Reading the interface between a minibinder and a tick lipocalin

The binder covers a patch of loops and neighboring strands on a lipocalin from Amblyomma americanum. This surface mixes aromatic and aliphatic side chains with polar and charged ones. The binder is a helical minibinder of 88 residues. All structures and changes in binding described here are computed predictions, and none has been checked by measurement.

Target sequence: MVRRICLFLCIAIFRSSADTSGTCPGPNVMDGWSFLRNNSQVDMVKRNFNMTANITCMSSNTTSKIDATHTVHQFVRYRNLTSNSWVNGTQTLIAYADEGGKYNFMNTTQTLGPVNTSYTFLYTAENCTVVKVKYLFNETSDTSSASTEGALSWCALWVRDTDFNNPHNCCEEFFQKNCTKPVYEVYNATQCKAF

Starting binder sequence: SEESEELSSVARALRRLVADDKGNQDVLQFYAGIAGAIAEEVFEDDDDDDEDELESLRELAENVKDIEAAKALLLRYIALFEAAIKRQ

Modelled complex:
């Protein structure tokens, strides 16, 4: 069974994703580090991978940032529609610079369960971002550190909560062009803001 | 192979999660969602037998009502991954 690895190649070729008919800035005008602000909630409105366990309404609130170590602490919340319950957790991300000096790579250092997550901020605008998501299934008994091991990667579109009802067309366009189908809409006011 | 090693790491990590005495339904369902997404991509091109198992697992995932059902779902995904590893 061969996994679909072509997504990485597609990511490499879309550096100029700004639409000439619109005013979308080029990628990396704002980086992931700058996008995550203290006491600011972001909501996952779309993803291209199916979490069939009815996981929706995912949001992340950055509760502190430490500039010296590029560390953010976050309160994460999501809804399980089957049990009609809200789940809360915390996570810590450490940001790393890419080749252009932009802090667009972030890894978890603590998670629920045995899975770490790696994020790549592919396109970040003032009110939204498109993020590649990789779940890392490490056997951490050995510290052979170079191996990324067991990674799968998908896309998610996040918007600032204060802009939930405002247009975020640049991220929508980037997502549509660069993230393969199928697409799942996973945040709406009826399910996510009425509770 | 590289895919086989990745699936093996996934299966082992998920088995540790299921065996954890401190597990709870919400965490198990979250990782069942991830396991399901992995299975959909890994077995996308497979024959009718794997597709029938995936359909059964999709239905089970939408009806998890307690921690034991969440564990059972994860064990089913784990078994599917381990069978695929053996075919490599």

In the starting model, binder helix 1 lies against target Pro114, Phe137 and Glu139. Helix 2 meets a broad set of target residues, including Phe49, Met51, Tyr78, Tyr135 and Trp154, while helix 3 touches target Thr52. Each variant makes a swap in the best design so far, called the reference, and is compared with it.

What happens to binding in the E6D variant?

Result: It likely stays put. Binder Glu6, in helix 1, only grazes target Gly150 and Ala151. The shorter aspartate keeps the negative charge and rests against target Thr148. Elsewhere, binder Arg16 gains a hydrogen bond to the backbone of target Glu139 and contact with Thr140, while binder Phe30 loses target Met58. These changes bring no net benefit, and the starting design remains the reference.

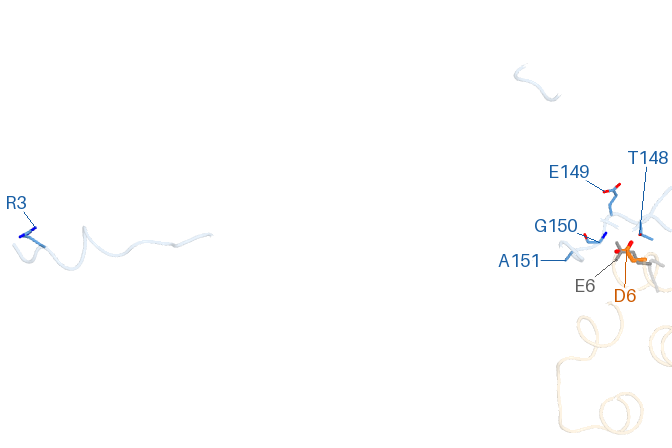
E6D near target Thr148, Gly150 and Ala151, with the old side chain in gray, the new one in orange and target residues in blue. The close-ups each come from a single predicted structure, whose polar contacts are dashed; the description keeps to bonds found in a majority of the models.

Does E6I damage binding to the target?

Result: It doesn't; predicted binding is stable. Isoleucine removes the charge and brushes target Ser147, Thr148 and Ala151. A hydrophobic side chain pays off mainly when buried, and these small residues probably offer it little cover. The swap is set aside.

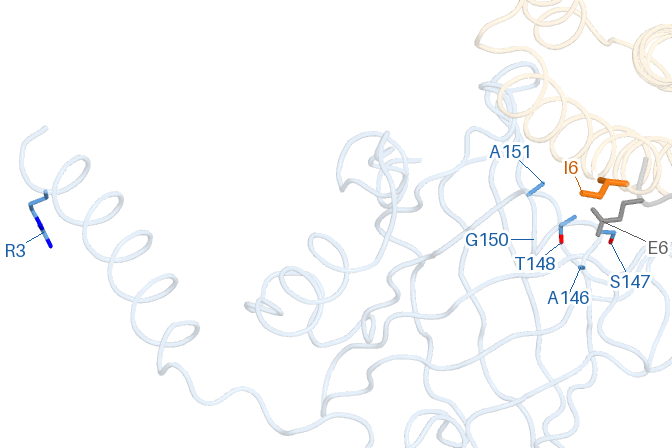
E6I with target Ser147, Thr148, Gly150 and Ala151.

Which binds the target more strongly, L14Y or the reference?

Result: Neither; they look equivalent in the prediction. Binder Leu14, in helix 1, scarcely reaches target Phe137, whereas the larger tyrosine packs against it. Binder Ile38, however, loses its contact with target Trp154. The gain and loss may cancel, and Leu14 stays.

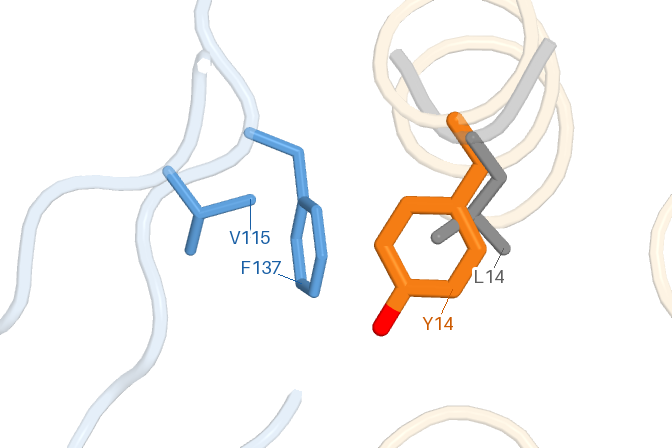
L14Y with target Val115 and Phe137.

Might the R15K variant be expected to bind the target more poorly?

Result: No; it should bind better. Neither arginine nor lysine at this helix 1 position holds a lasting contact with the target, and both are positive. The neighboring binder Arg16 gains packing against target Glu139, but the contacts give no direct explanation for the improvement. R15K is carried forward in the new reference.

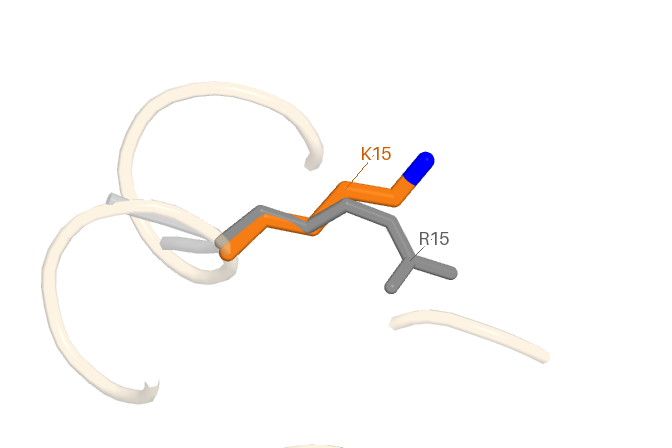
R15K, with no target residue near enough to be drawn.

Is the V10L variant a gain, a loss or neutral for binding?

Result: A predicted loss. Binder Val10, in helix 1, sits against target Phe137, and leucine does the same without finding another partner. Both are hydrophobic, so shape is the likely issue: compact valine may fit beside the ring better than the longer leucine. The contacts alone do not settle this. Val10 is retained.

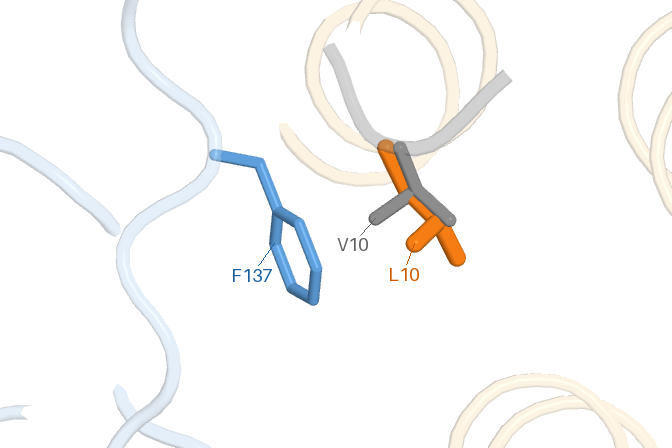
V10L beside target Phe137.

Does R16K leave binding intact?

Result: Yes, predicted binding is essentially untouched. Binder Arg16, in helix 1, lies against target Glu139 and forms a salt bridge with it. Lysine gives up the packing but keeps the bridge, as its positive charge allows. The reference is unchanged.

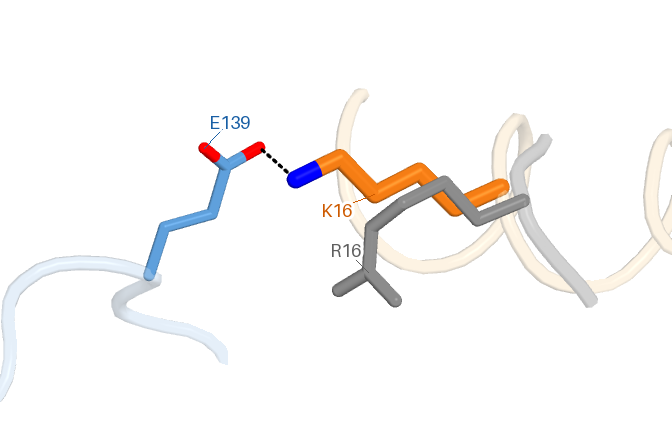
R16K beside target Glu139.

What happens to binding in the R16H variant?

Result: It likely stays about the same. Histidine is shorter and mostly uncharged at neutral pH, and it keeps neither the packing nor the salt bridge with target Glu139. Together with R16K, this suggests that the bridge contributes little, perhaps because water competes for the charges. Arg16 remains.

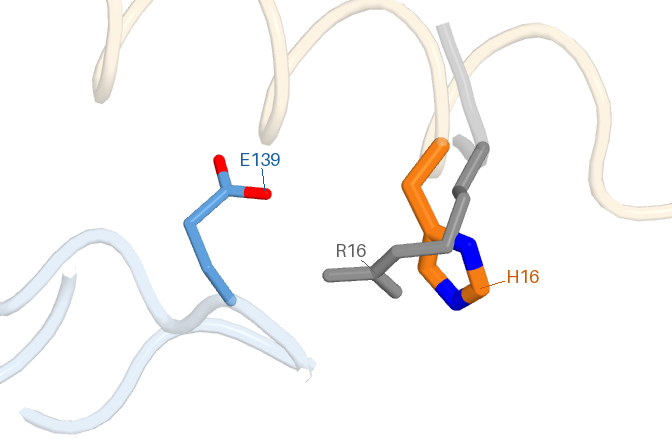
R16H shown with target Glu139.

Does E41L harm binding to the target?

Result: It doesn't; modelled binding holds steady. In the reference, binder Glu41 in helix 2 hydrogen-bonds to target Trp154, and it both touches and forms a salt bridge with target Lys181. Leucine exchanges these interactions for hydrophobic packing against target Leu152 and Trp154. The site seems to accept either chemistry, since it offers both kinds of partner. Glu41 is kept.

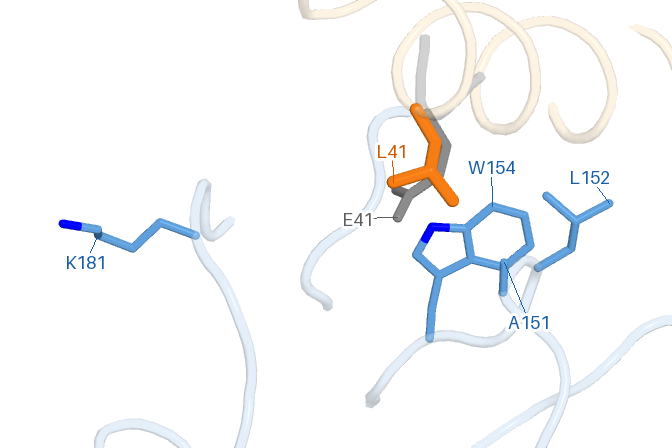
E41L among target Ala151, Leu152, Trp154 and Lys181.

How does E40S rank against the reference for binding?

Result: They are predicted to be equivalent. Binder Glu40, in helix 2, only skims target Thr52, and the small serine has no persistent target contact. In this reference the glutamate appears to have little to lose. The swap is not adopted.

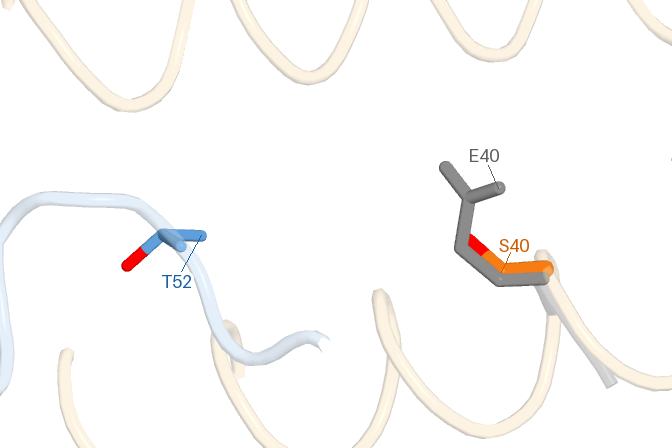
E40S shown with target Thr52.

Should the E40Y variant be expected to bind more poorly?

Result: No; binding should be similar. Tyrosine replaces the glancing contact with target Thr52 by equally light ones with Asn50 and Tyr184, and binder Ala61 loses its packing against Thr52. The ring apparently finds no snug place to sit, and Glu40 stays.

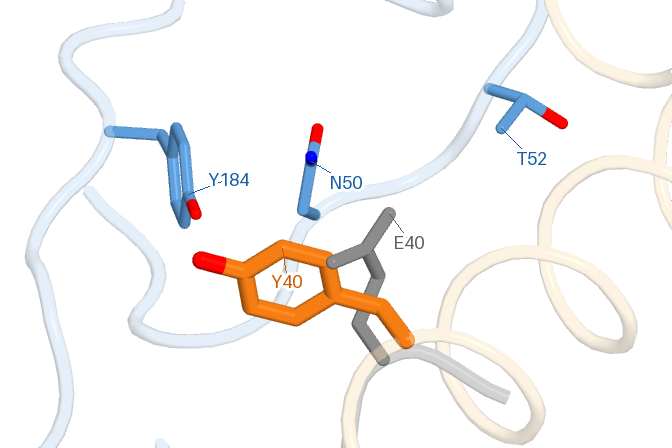
E40Y with target Asn50, Thr52 and Tyr184.

Does A37I count as a gain, a loss or neutral for binding?

Result: A large predicted loss. Binder Ala37, in helix 2, tucks its methyl group against target Phe49 and Trp154. Isoleucine touches these and also target Asn50 and Met51, but the binder shifts on the target and its Glu41 stops packing against target Lys181. The branched side chain probably needs more room than the site has, so the added contacts may reflect crowding. Ala37 is retained.

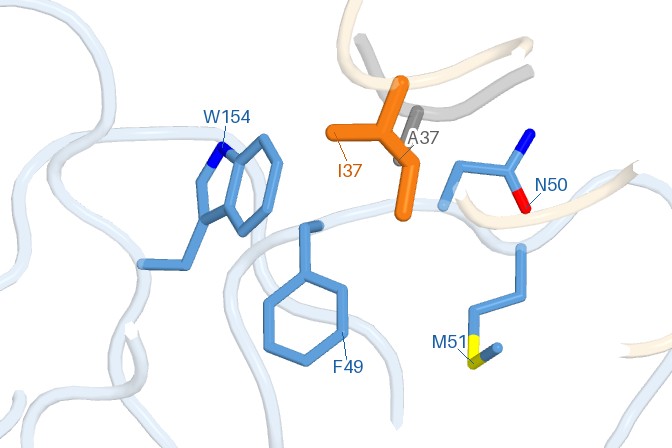
A37I among target Phe49, Asn50, Met51 and Trp154.

Is binding left intact by A32T?

Result: Yes, it is computed to be essentially unchanged. Binder Ala32, in helix 2, lightly touches target Thr52, and threonine adds only a faint contact with Ala53. Binder Phe30 loses target Met58 without evident cost. Position 32 seems to lie at the rim, with room for a slightly larger side chain. The reference stands.

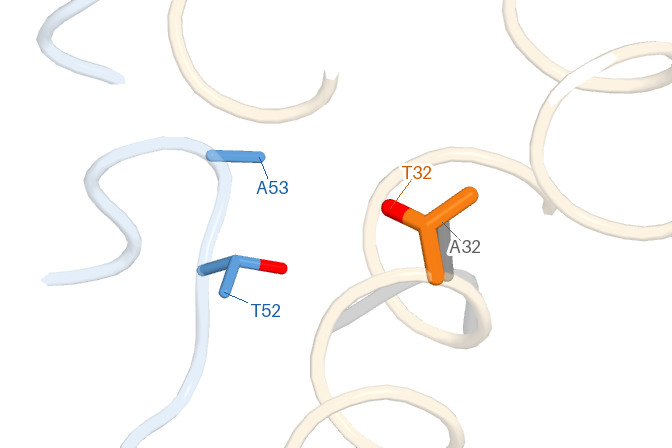
A32T near target Thr52 and Ala53.

What happens to binding in the A37F variant?

Result: It likely goes down sharply. Phenylalanine keeps alanine's contacts with target Phe49 and Trp154 and adds Asn50, while binder Glu41 loses both its packing and its salt bridge with target Lys181. That loss is unlikely to be the whole cause, because E41L gives up the same contacts without a penalty. With a branched and an aromatic replacement both faring far worse, excess bulk is the simplest inference. Ala37 stays.

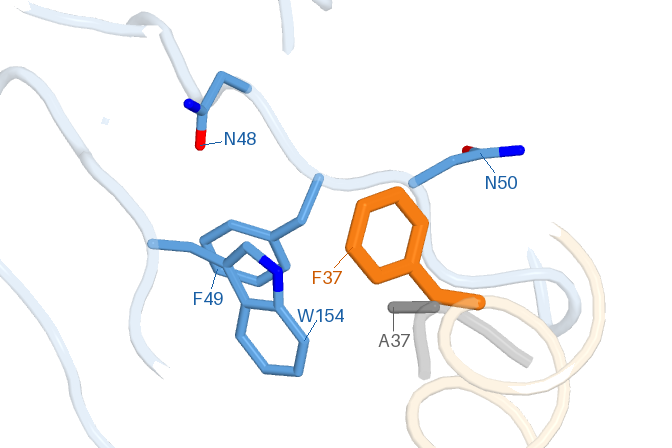
A37F among target Asn48, Phe49, Asn50 and Trp154.

Does G36N damage binding to the target?

Result: It doesn't; predicted binding improves. Binder Gly36, in helix 2, has no side chain and only brushes target Asn50 and Thr52. Asparagine hydrogen-bonds to the backbone of Asn50 and rests against Thr52. The binder also settles into a different position, where its Ala37 forms a backbone-to-backbone hydrogen bond with target Asn50, and its Glu40 packs against and hydrogen-bonds to the same residue.

Some packing is lost: binder Phe30 with target Met58, binder Ile34 with target Met51, and binder Ala61 with target Thr52. The new polar network along the loop plausibly outweighs these losses. G36N joins R15K in the reference.

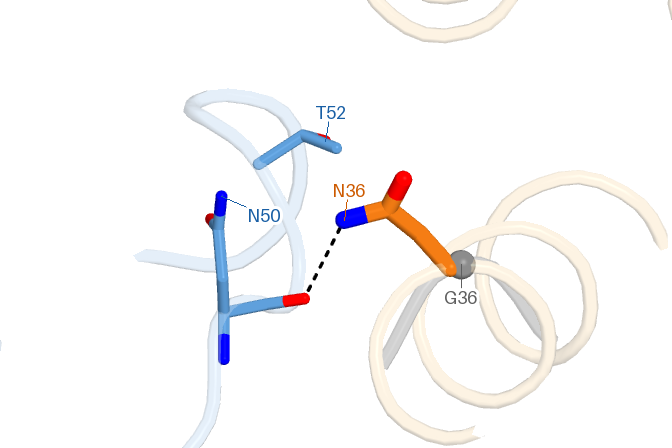
G36N beside target Asn50 and Thr52.

Between E40K and the reference, which binds the target more strongly?

Result: The reference is predicted to bind more strongly. Binder Glu40 now engages target Asn50, whereas lysine loses that hydrogen bond and packing and merely grazes Tyr184. Other contacts appear: hydrogen bonds from the binder's Asp26 backbone to target Tyr78 and from its Gln29 to target Asn80, plus packing of its Ile34 against target Met51. They evidently do not compensate.

Unlike glutamate, the lysine side chain cannot accept a hydrogen bond, which may explain the loss. Serine and tyrosine are tolerated here in the Gly36 background, where Glu40 has no bond to Asn50 to give up. The value of a position can thus depend on its neighbors. Glu40 is kept.

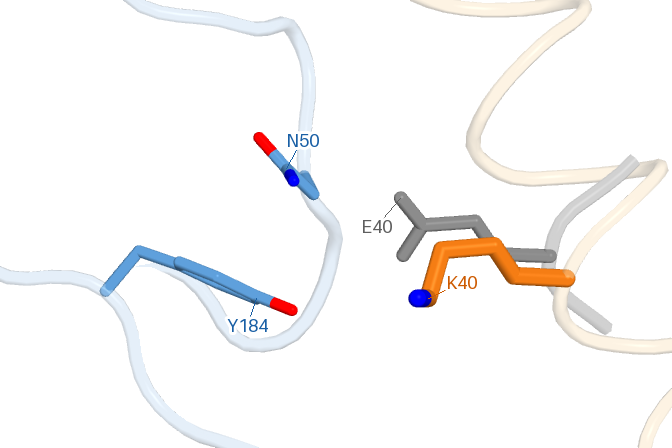
E40K with target Asn50 and Tyr184.

Might poorer binding be expected from the E5R variant?

Result: No; binding should be similar. The swap reverses a charge near the start of helix 1, but neither binder Glu5 nor the arginine keeps in touch with the target. The position probably faces solvent, and the swap is not carried forward.

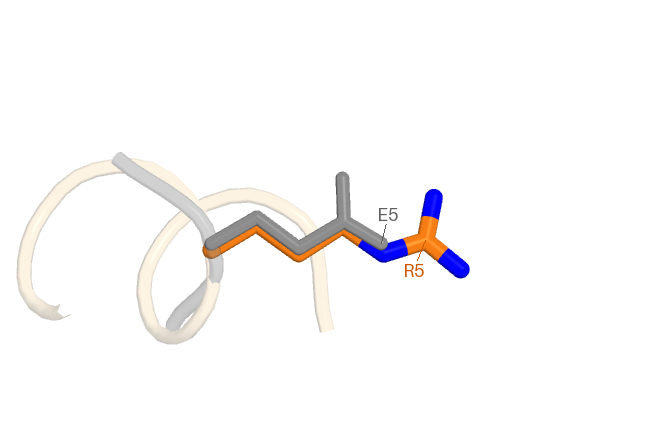
E5R, with no target residue within drawing distance.

Is E62N best labelled a gain, a loss or neutral for binding?

Result: Neutral, by prediction. Binder Glu62, in helix 3, leans on target Thr82, and the shorter, uncharged asparagine does too. This contact does not appear to need a negative charge. The reference stays as it is.

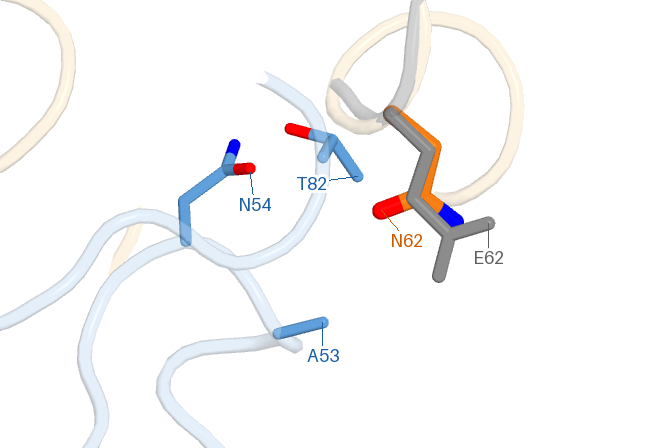
E62N near target Ala53, Asn54 and Thr82.

The best design overall is R15K+G36N. It is predicted to bind far better than the starting design, and its interface is modelled with confidence.

Final binder sequence: SEESEELSSVARALKRLVADDKGNQDVLQFYAGIANAIAEEVFEDDDDDDEDELESLRELAENVKDIEAAKALLLRYIALFEAAIKRQ

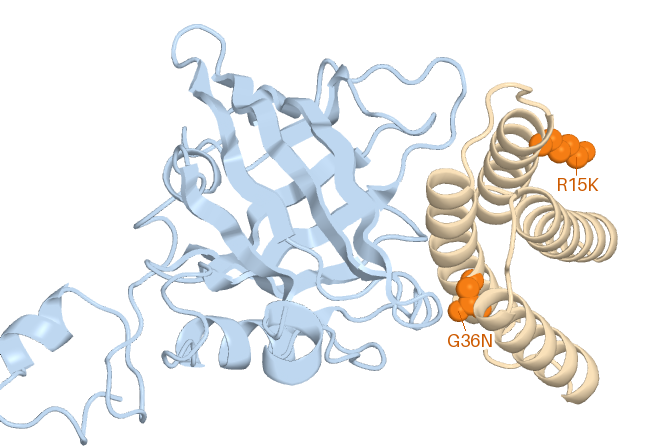
The whole final complex, with the target in pale blue, the binder in pale orange and the side chains changed by R15K+G36N as orange spheres.

The predictions favor a binder whose helix 2 fits closely against the target's hydrophobic surface. In the final model, binder Phe30 meets target Met51, Ile55 and Tyr78, and binder Tyr31 lies along target Gly113 to Val115. Binder Ile34 and Ile38 together cover target Tyr135, Phe137, Leu152 and Trp154. No variant alters these binder positions, so the case for their aromatic and aliphatic side chains rests on contacts alone.

The variants speak more directly about size and polarity. The predictions favor a small alanine at binder position 37, against target Phe49 and Trp154, and valine over leucine at position 10, against target Phe137. They also favor hydrogen bonding to the target's Asn50 loop, through asparagine at position 36 supported by glutamate at 40. Lysine is preferred to arginine at 15, for reasons the contacts leave open.

Binder position 41 accepts glutamate or leucine, and positions 5, 6, 14, 16, 32 and 62 are indifferent to the swaps tried. The changes the predictions warn against are leucine at 10, lysine at 40 once Asn36 is present, and above all a bulky side chain at 37.